# Editing a minibinder against a DUF3870 domain-containing protein

A serine on one of the target's helices sat at the centre of the site, ringed by polar and hydrophobic binder side chains. The target was a DUF3870 domain-containing protein from Eubacteriales, and the binder was a 71-residue minibinder. All structures and binding effects here were computed, so experiments might show something different.

Target sequence: MIRSASQRAKGAGGYMSDFPSGAICVVGLAKVANQNPIHSVHRALAGSFIVDPSSGLVYDVQFDTVCQITSDFLASLLIGLSLHTDLEEMISRVQSRYFGDSRRAITVILRDVAARLRECQGGGYN

Starting binder: SLENMPLNPQIIYNVYDRVMERPGVSEEVKEKARELMKKLSQYPPSSGFEDIDDPEIRKLMVEIMEELANQ

Predicted structure:
């Protein structure tokens, strides 16, 4: 069995790899409207974020888009930024660089995940 | 660990910009970020989204991300 390193499974670890201690997974959902008005089908887009809750740093993110290249592109815009301090920059990048039906849904997901993360911070005492 | 974190030029730029823009980041972390950009500059120009398979770049990225998370 031969697989290149570039074939690592997105969202699945073939090894027993863990993210840093304390990392959490936050999932956002948003509805996506079909572009074709004759064939209007609502579907949900999910975005799963692996983040450090204190700093808000995004270690990884995967949207469940149909094409993996789309998910990879979106992840590349967001990884390394902070949901606590860079939310508007994240939204701006998506709005200026991603031209698909789910553009608005991704914005909704980003705001939802950021709010959930702040609730995790606010709901916990030291 | 962050060994499975996606790694391409765009992600490296995201981290570099965050290191340089954030107040209170140590000079040690800034030097790592500068070294990271120096290593990246040895790659030919690209779209910025092709995977980078370079252990030294990955090691620097992991160190920087861990330091940023720890504040």
């Amino acid at each position: 069995m031969i697989r290149s390193a570039s074939q690592r499974a997105k969202g699945a670890g073939g090894y027993m790899s863990d993210f840093p201690s304390g990392a959490i997974c936050v999932v956002g959902l948003a509805k996506v409207a079909n572009q074709n008005p004759i064939h209007s089908v609502h579907r949900a887009l999910a975005g799963s974020f692996i983040v450090d809750p204190s700093s808000g740093l995004v270690y990884d993110v995967q949207f469940d888009t149909v094409c993996q290249i789309t998910s990879d592109f979106l992840a590349s815009l967001l990884i390394g930024l902070s949901l606590h301090t860079d939310l508007e920059e994240m939204i701006s990048r998506v709005q200026s660089r991603y031209f698909g039906d789910s553009r608005r849904a991704i914005t909704v997901i980003l705001r939802d995940v950021a709010a959930r993360l702040r609730e995790c911070q606010g709901g916990g005492y030291n | 660990s962050l060994e499975n974190m996606p790694l391409n030029p765009q992600i490296i730029y995201n981290v570099y910009d965050r290191v340089m823009e954030r107040p209170g980041v140590s000079e040690e972390v800034k030097e790592k970020a500068r070294e990271l950009m120096k290593k990246l500059s040895q790659y030919p120009p690209s779209s910025g989204f092709e995977d980078i398979d370079d252990p030294e770049i990955r090691k620097l990225m992991v160190e920087i991300m861990e330091e940023l998370a720890n504040q």

That serine, target Ser76, met the binder's first helix and nearby loops. The binder's N-terminal loop also reached target Pro20 and Tyr59, while its third helix lay against target Asp52 and Tyr59.

1. The first mutant carried p.Ile11Leu in the binder's first helix, where isoleucine had rested against target Ser76 and Ile79. With the starting design as the baseline, the edit sharply lowered predicted affinity and was dropped. No reliable bound arrangement emerged. Since the two residues are isomers, the fit probably depended on where the side chain branched.

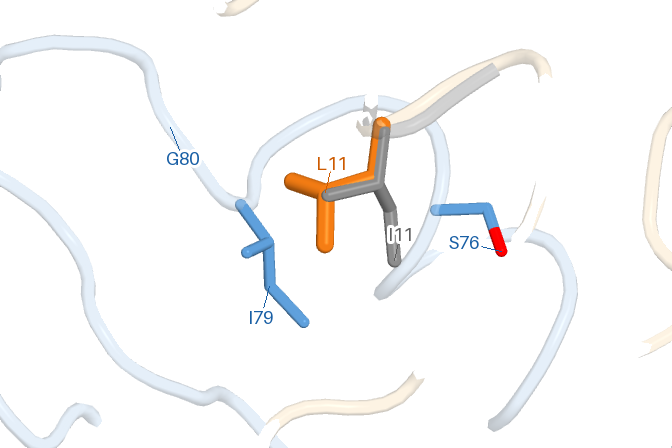
Binder p.Ile11Leu overlaid on the earlier pose near target Ser76, Ile79 and Gly80, with the old side chain gray, the new one orange and target residues blue. Here and below, any dashes link polar atoms that lie close in one sampled model; the discussion ignores those that don't recur across predictions.

2. The edit p.Ala69Ser added a hydroxyl to a third-helix residue that had touched target Asp52. The computed verdict was a loss, and alanine stayed. Serine still met Asp52, but a backbone hydrogen bond between binder Ser1 and target Asp18 disappeared. Alanine's nonpolar surface and greater preference for helices may have suited this spot better.

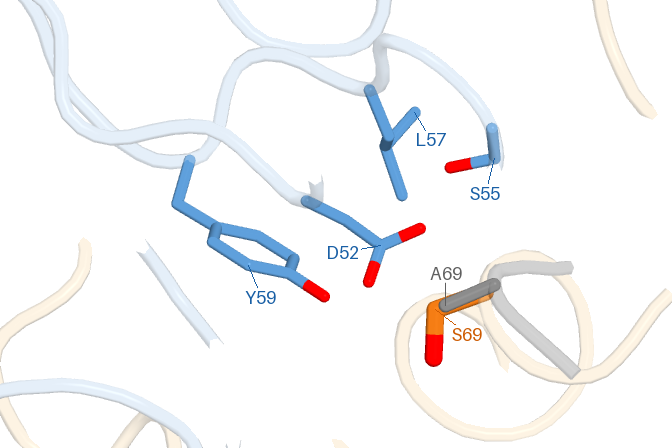
Binder p.Ala69Ser beside target Asp52, Ser55, Leu57 and Tyr59.

3. At the binder's C-terminus, p.Gln71Phe replaced a glutamine with no lasting target contact. As I read the prediction, it was a non-event for binding, and the running best stood. Phenylalanine found no steady partner either, although binder Ser1 gained a backbone hydrogen bond to target Phe19. A ring left unburied presumably had little to offer.

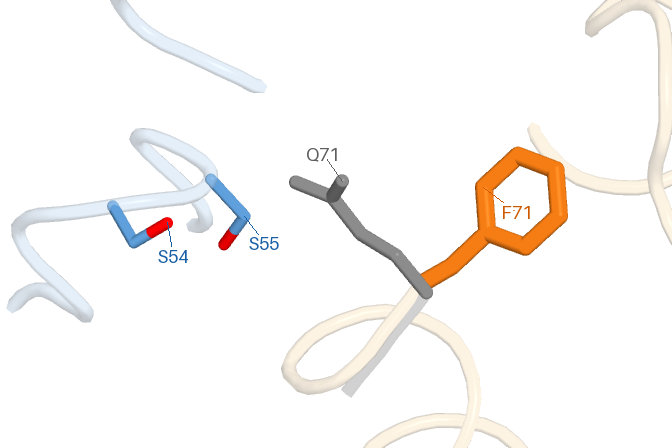
Binder p.Gln71Phe with target Ser54 and Ser55.

4. In the third helix, p.Glu66Val replaced a glutamate that had made no consistent contact with the target. When it was introduced, predicted binding improved, and this mutant became the running best. Valine settled against target Pro20. Binder Ser1, Met65 and Ala69 gained contacts with target Asp18, Leu57 and Tyr59, respectively, while binder Pro6 lost target Asp60. A compact hydrophobic group against the proline ring likely helped seat the helix.

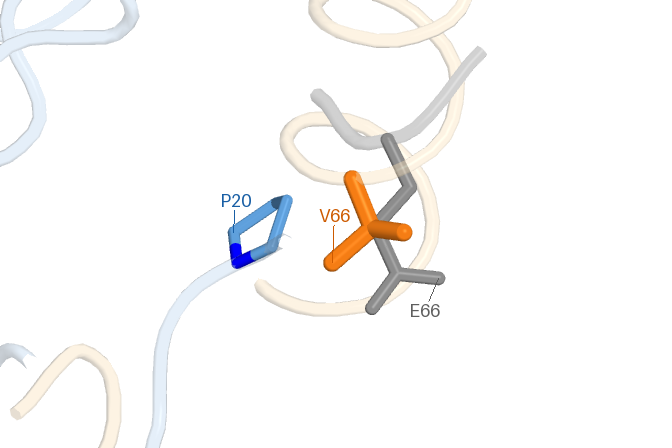
Binder p.Glu66Val beside target Pro20.

5. The edit p.Gln10Thr shortened a first-helix residue that had touched target Ser76 and hydrogen-bonded to target Arg97. Relative to the running best, it lowered predicted affinity and was set aside. Threonine kept the Ser76 contact but not the hydrogen bond. Binder Phe49 also lost Arg97, while binder Pro6 gained target Arg8. Glutamine's longer reach probably mattered.

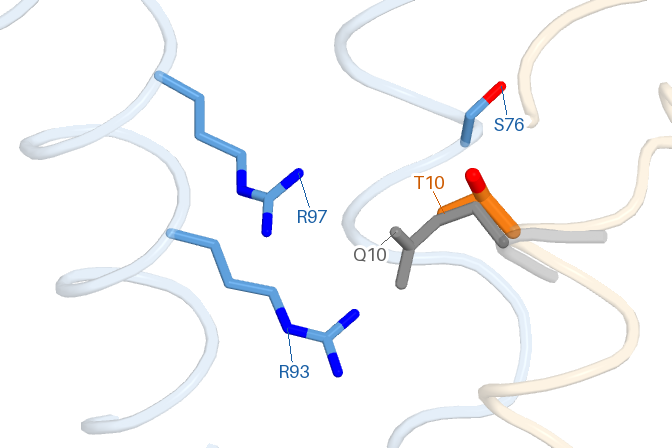
Binder p.Gln10Thr with target Ser76, Arg93 and Arg97.

6. In the N-terminal loop, p.Pro6Ile replaced a proline that had leaned on target Ile79. The computed verdict was a gain, and the edit joined Val66 in the running best. Isoleucine lay against target Asp72 instead. Removing proline's backbone constraint may have let the loop fit a medium-sized aliphatic group against that target helix.

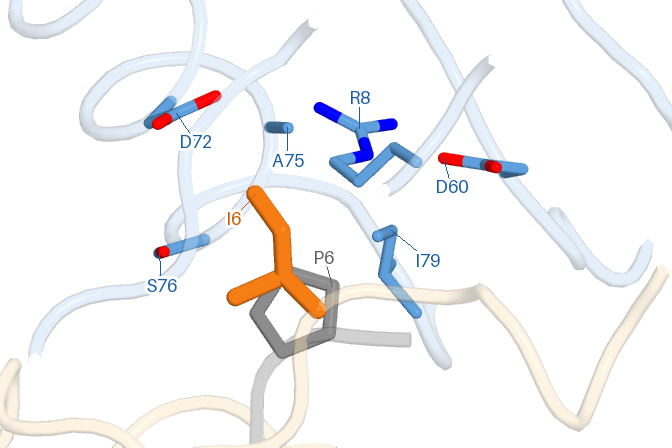
Binder p.Pro6Ile among target Arg8, Asp72, Ala75 and Ile79.

7. The next mutant carried p.Arg22Tyr in the loop after the first helix, where arginine had only grazed target Ser82 and Thr85. To my eye, the prediction showed a large loss for binding, so arginine stayed. Tyrosine contacted Thr85 and hydrogen-bonded to it and to target Asp86. Binder Arg18 gained a hydrogen bond to Thr85 but lost its packing against target Leu81 and Asp86, and binder Leu2 lost target Phe19. The new bonds apparently came at the expense of more useful contacts.

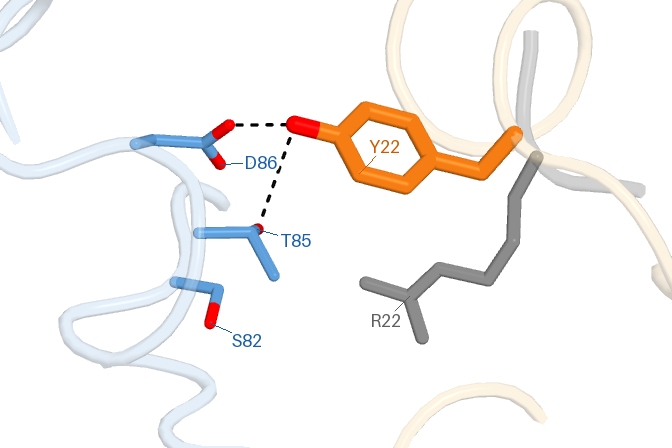
Binder p.Arg22Tyr near target Ser82, Thr85 and Asp86.

8. The edit p.Leu2Ile altered an N-terminal loop residue nestled among target Phe19, Pro20 and Tyr59. With it introduced, modelled binding weakened, and the running best was unchanged. Isoleucine kept those partners and added a backbone hydrogen bond to target Asp18, so the contacts did not explain the loss. Branching next to the backbone may have made the fit less comfortable.

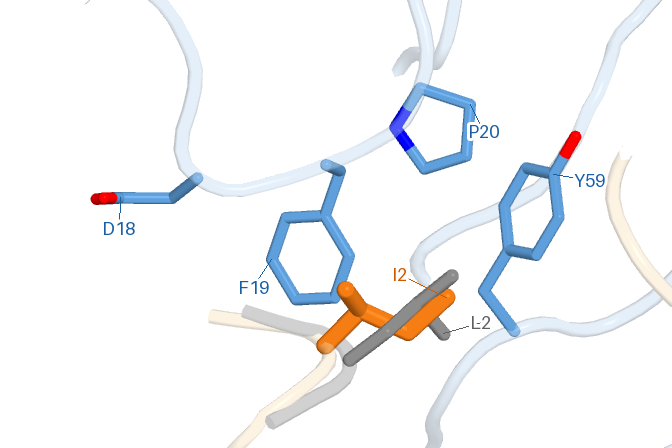
Binder p.Leu2Ile near target Asp18, Phe19, Pro20 and Tyr59, with the old binder overlaid on the new pose.

9. The edit p.Ile6Tyr put an aromatic ring where the loop's isoleucine had touched target Asp72. Against the running best, it greatly lowered predicted affinity and was discarded. Tyrosine met both Asp72 and target Arg8, but binder Asn8 lost its hydrogen bond to target Ser76, and binder Arg18 lost packing against target Leu81 and Asp86. Making room for the ring may have shifted the loop and the adjoining helix.

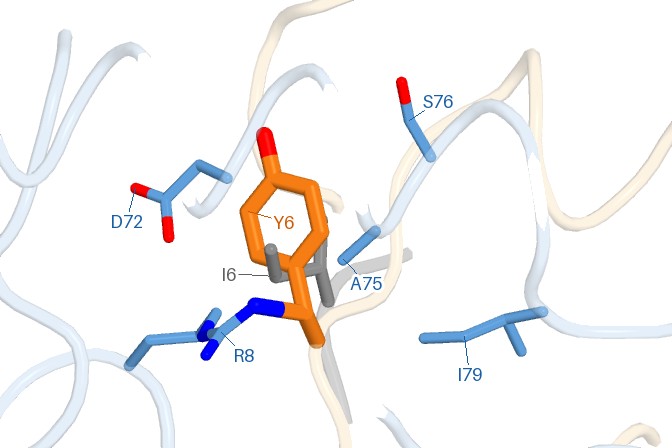
Binder p.Ile6Tyr among target Arg8, Asp72, Ser76 and Ile79.

10. In the first helix, p.Asn14His replaced an asparagine that had hydrogen-bonded to target Arg93 and to the backbone of target Ser76 and Ile79, while touching target Leu81. The computed verdict was a heavy loss, and asparagine was retained. The mutant could not be placed on the target with confidence. Histidine can also donate and accept hydrogen bonds, but its larger ring probably could not match the amide's geometry against a fixed backbone.

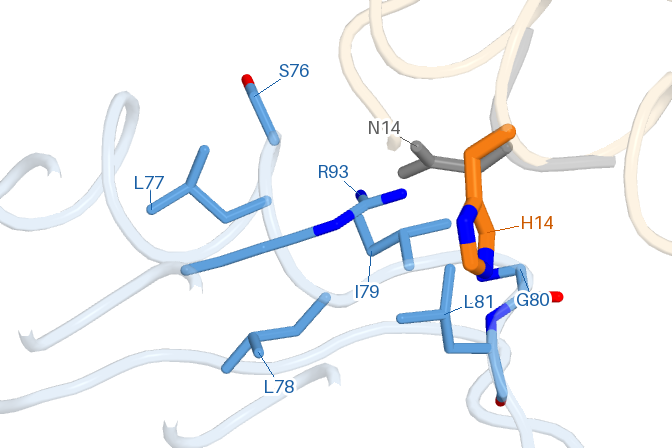
Binder p.Asn14His overlaid on the earlier pose near target Ser76, Ile79, Leu81 and Arg93.

11. The edit p.Asp51Trp enlarged a loop residue that had merely brushed target Met1. The way I saw it, this was a major predicted loss for binding, and it was not kept. No dependable complex was obtained, and aspartate's faint contact offered no explanation. It may have helped shape the loop carrying binder Phe49.

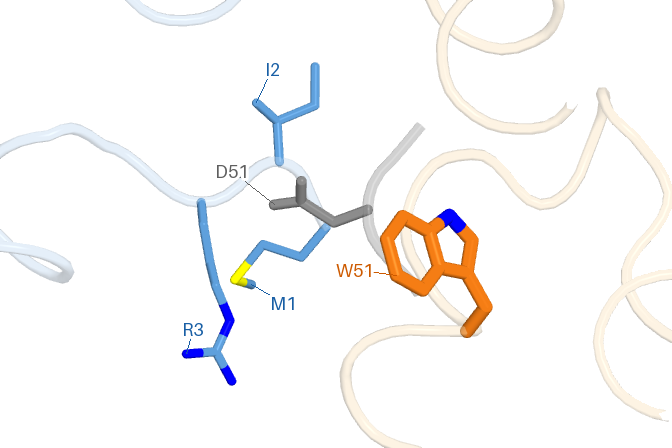
Binder p.Asp51Trp overlaid on the earlier pose near target Met1, Ile2 and Arg3.

12. In the same loop, p.Phe49Met removed a ring that had lain against target Phe73, Ser76 and Arg97. Once it was introduced, predicted binding weakened greatly, so phenylalanine stayed. Methionine held only Phe73. Binder Asn8 lost its hydrogen bond to target Ser76, and binder Leu2 and Arg18 lost packing against target Phe19 and Asp86, respectively. A flexible chain seemed unable to cover the surface that the flat ring had spanned.

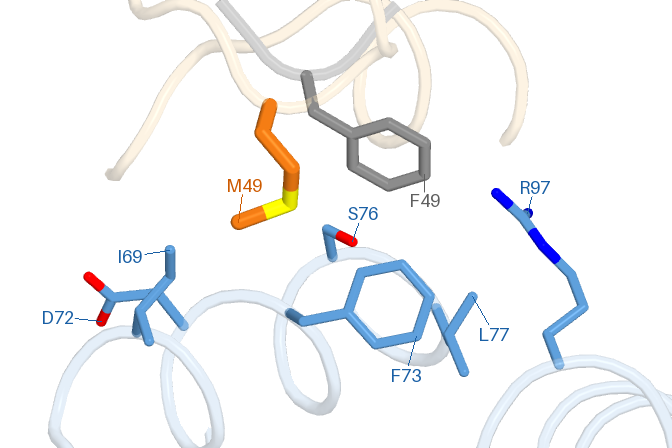
Binder p.Phe49Met with target Phe73, Ser76, Leu77 and Arg97.

13. The edit p.Asp51Tyr exchanged the loop aspartate, in glancing contact with target Met1, for a phenol. With the running best as the baseline, it steeply lowered computed affinity and was dropped. Tyrosine only skimmed target Met1, Ile2 and Arg3. Binder Phe49 lost target Ser76 and Arg97, and binder Asn8 lost its bond to Ser76. Together with the tryptophan mutant, this suggested that aromatic bulk here, or the missing carboxylate, disturbed the Phe49 loop.

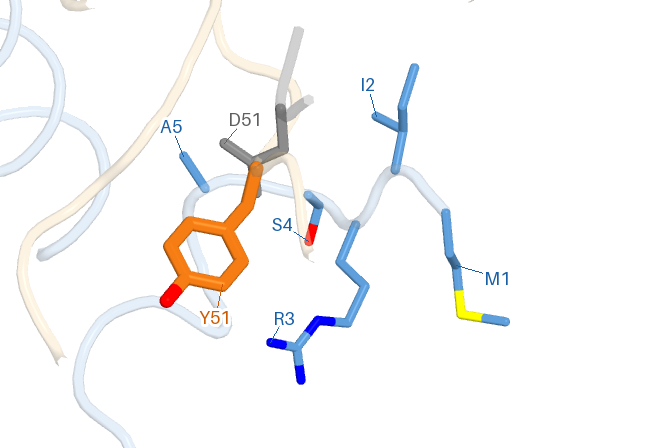
Binder p.Asp51Tyr beside target Met1, Ile2, Arg3, Ser4 and Ala5.

14. The edit p.Phe49Ile put a branched aliphatic group in place of the ring contacting target Phe73, Ser76 and Arg97. The predicted verdict was a large loss, leaving the running best as it was. There was no trustworthy bound structure to inspect. As with methionine, hydrophobicity alone appeared insufficient without the ring's size and shape.

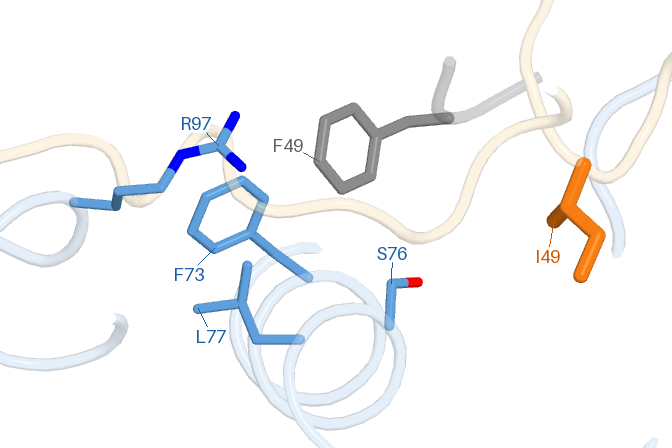
Binder p.Phe49Ile overlaid on the earlier pose near target Phe73, Ser76, Leu77 and Arg97.

15. Near the binder's N-terminus, p.Leu2Met replaced the leucine lying against target Phe19, Pro20 and Tyr59. I read the prediction as a gain for binding, and the edit was carried forward. Methionine kept the same partners, while binder Ala69 gained target Leu57 and binder Arg18 lost packing against target Asp86. An unbranched, flexible chain may have followed this ring-lined patch more closely than leucine or isoleucine could.

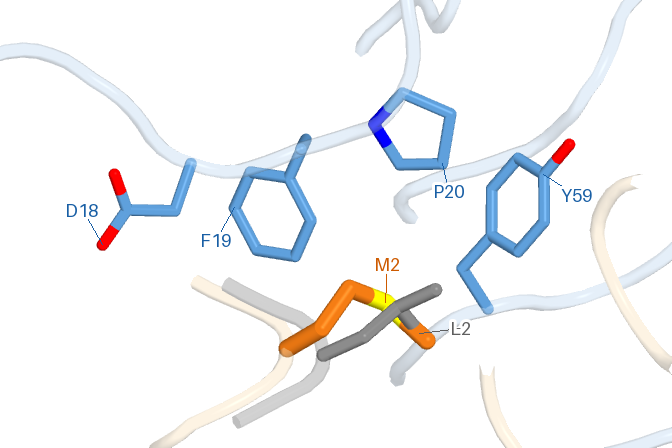
Binder p.Leu2Met among target Asp18, Phe19, Pro20 and Tyr59.

16. The edit p.Ile6Glu placed a carboxylate at the loop position that had rested on target Asp72. With it in the binder, modelled binding weakened greatly, and isoleucine was kept. Glutamate made only marginal contact with target Arg8. Binder Gln10 gained a hydrogen bond to target Arg97, but binder Phe49 and Ala69 lost target Ser76 and Leu57, respectively. Repulsion from Asp72 and the loss of nonpolar packing were plausible causes.

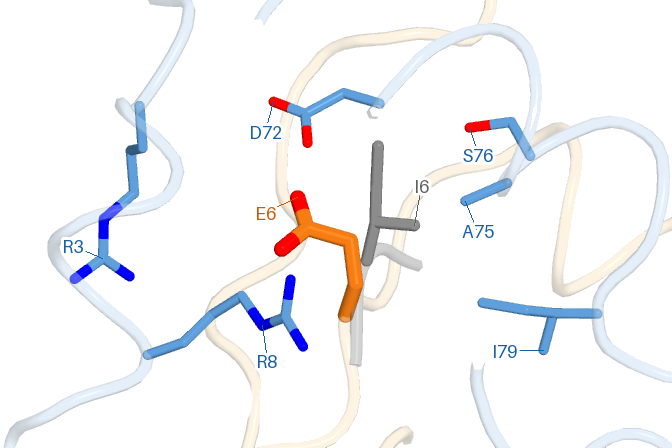
Binder p.Ile6Glu among target Arg3, Arg8, Asp72 and Ser76.

The best design overall combined p.Glu66Val, p.Pro6Ile and p.Leu2Met. It was predicted to bind far better than the start, and its interface was modelled with confidence.

Final binder: SMENMILNPQIIYNVYDRVMERPGVSEEVKEKARELMKKLSQYPPSSGFEDIDDPEIRKLMVEIMVELANQ

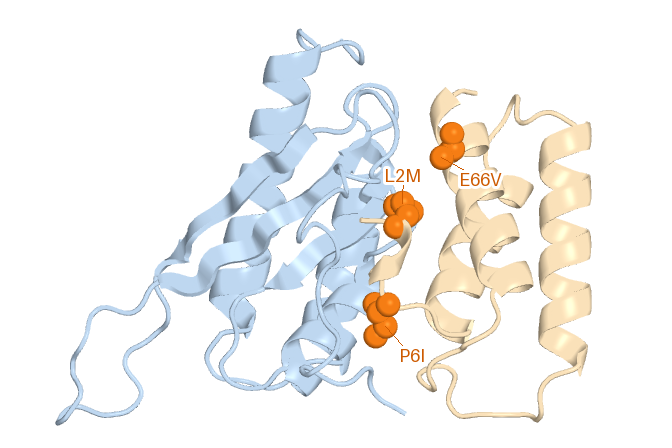
The whole final complex, with the target pale blue, the binder pale orange and the changed side chains Met2, Ile6 and Val66 as orange spheres.

The predictions favored preserving the core around target Ser76 and Ile79. On the binder, that meant a beta-branched Ile11, a small amide at Asn14 to bond with the target backbone, a long polar Gln10 and an aromatic Phe49 against target Phe73. Binder Asn8 bonded to Ser76 and binder Arg18 formed a salt bridge with target Asp86, though neither was tested directly.

Around that core, the predictions favored moderately sized nonpolar binder residues: flexible Met2 on target Phe19, Pro20 and Tyr59, compact Val66 on Pro20, and aliphatic Ile6 beside target Asp72. Alanine was preferred to serine at binder position 69. The choices to avoid were isoleucine at binder position 2, a bulky ring or negative charge at 6, a nonaromatic residue at 49, and large aromatics at 22 or 51, even where they added hydrogen bonds.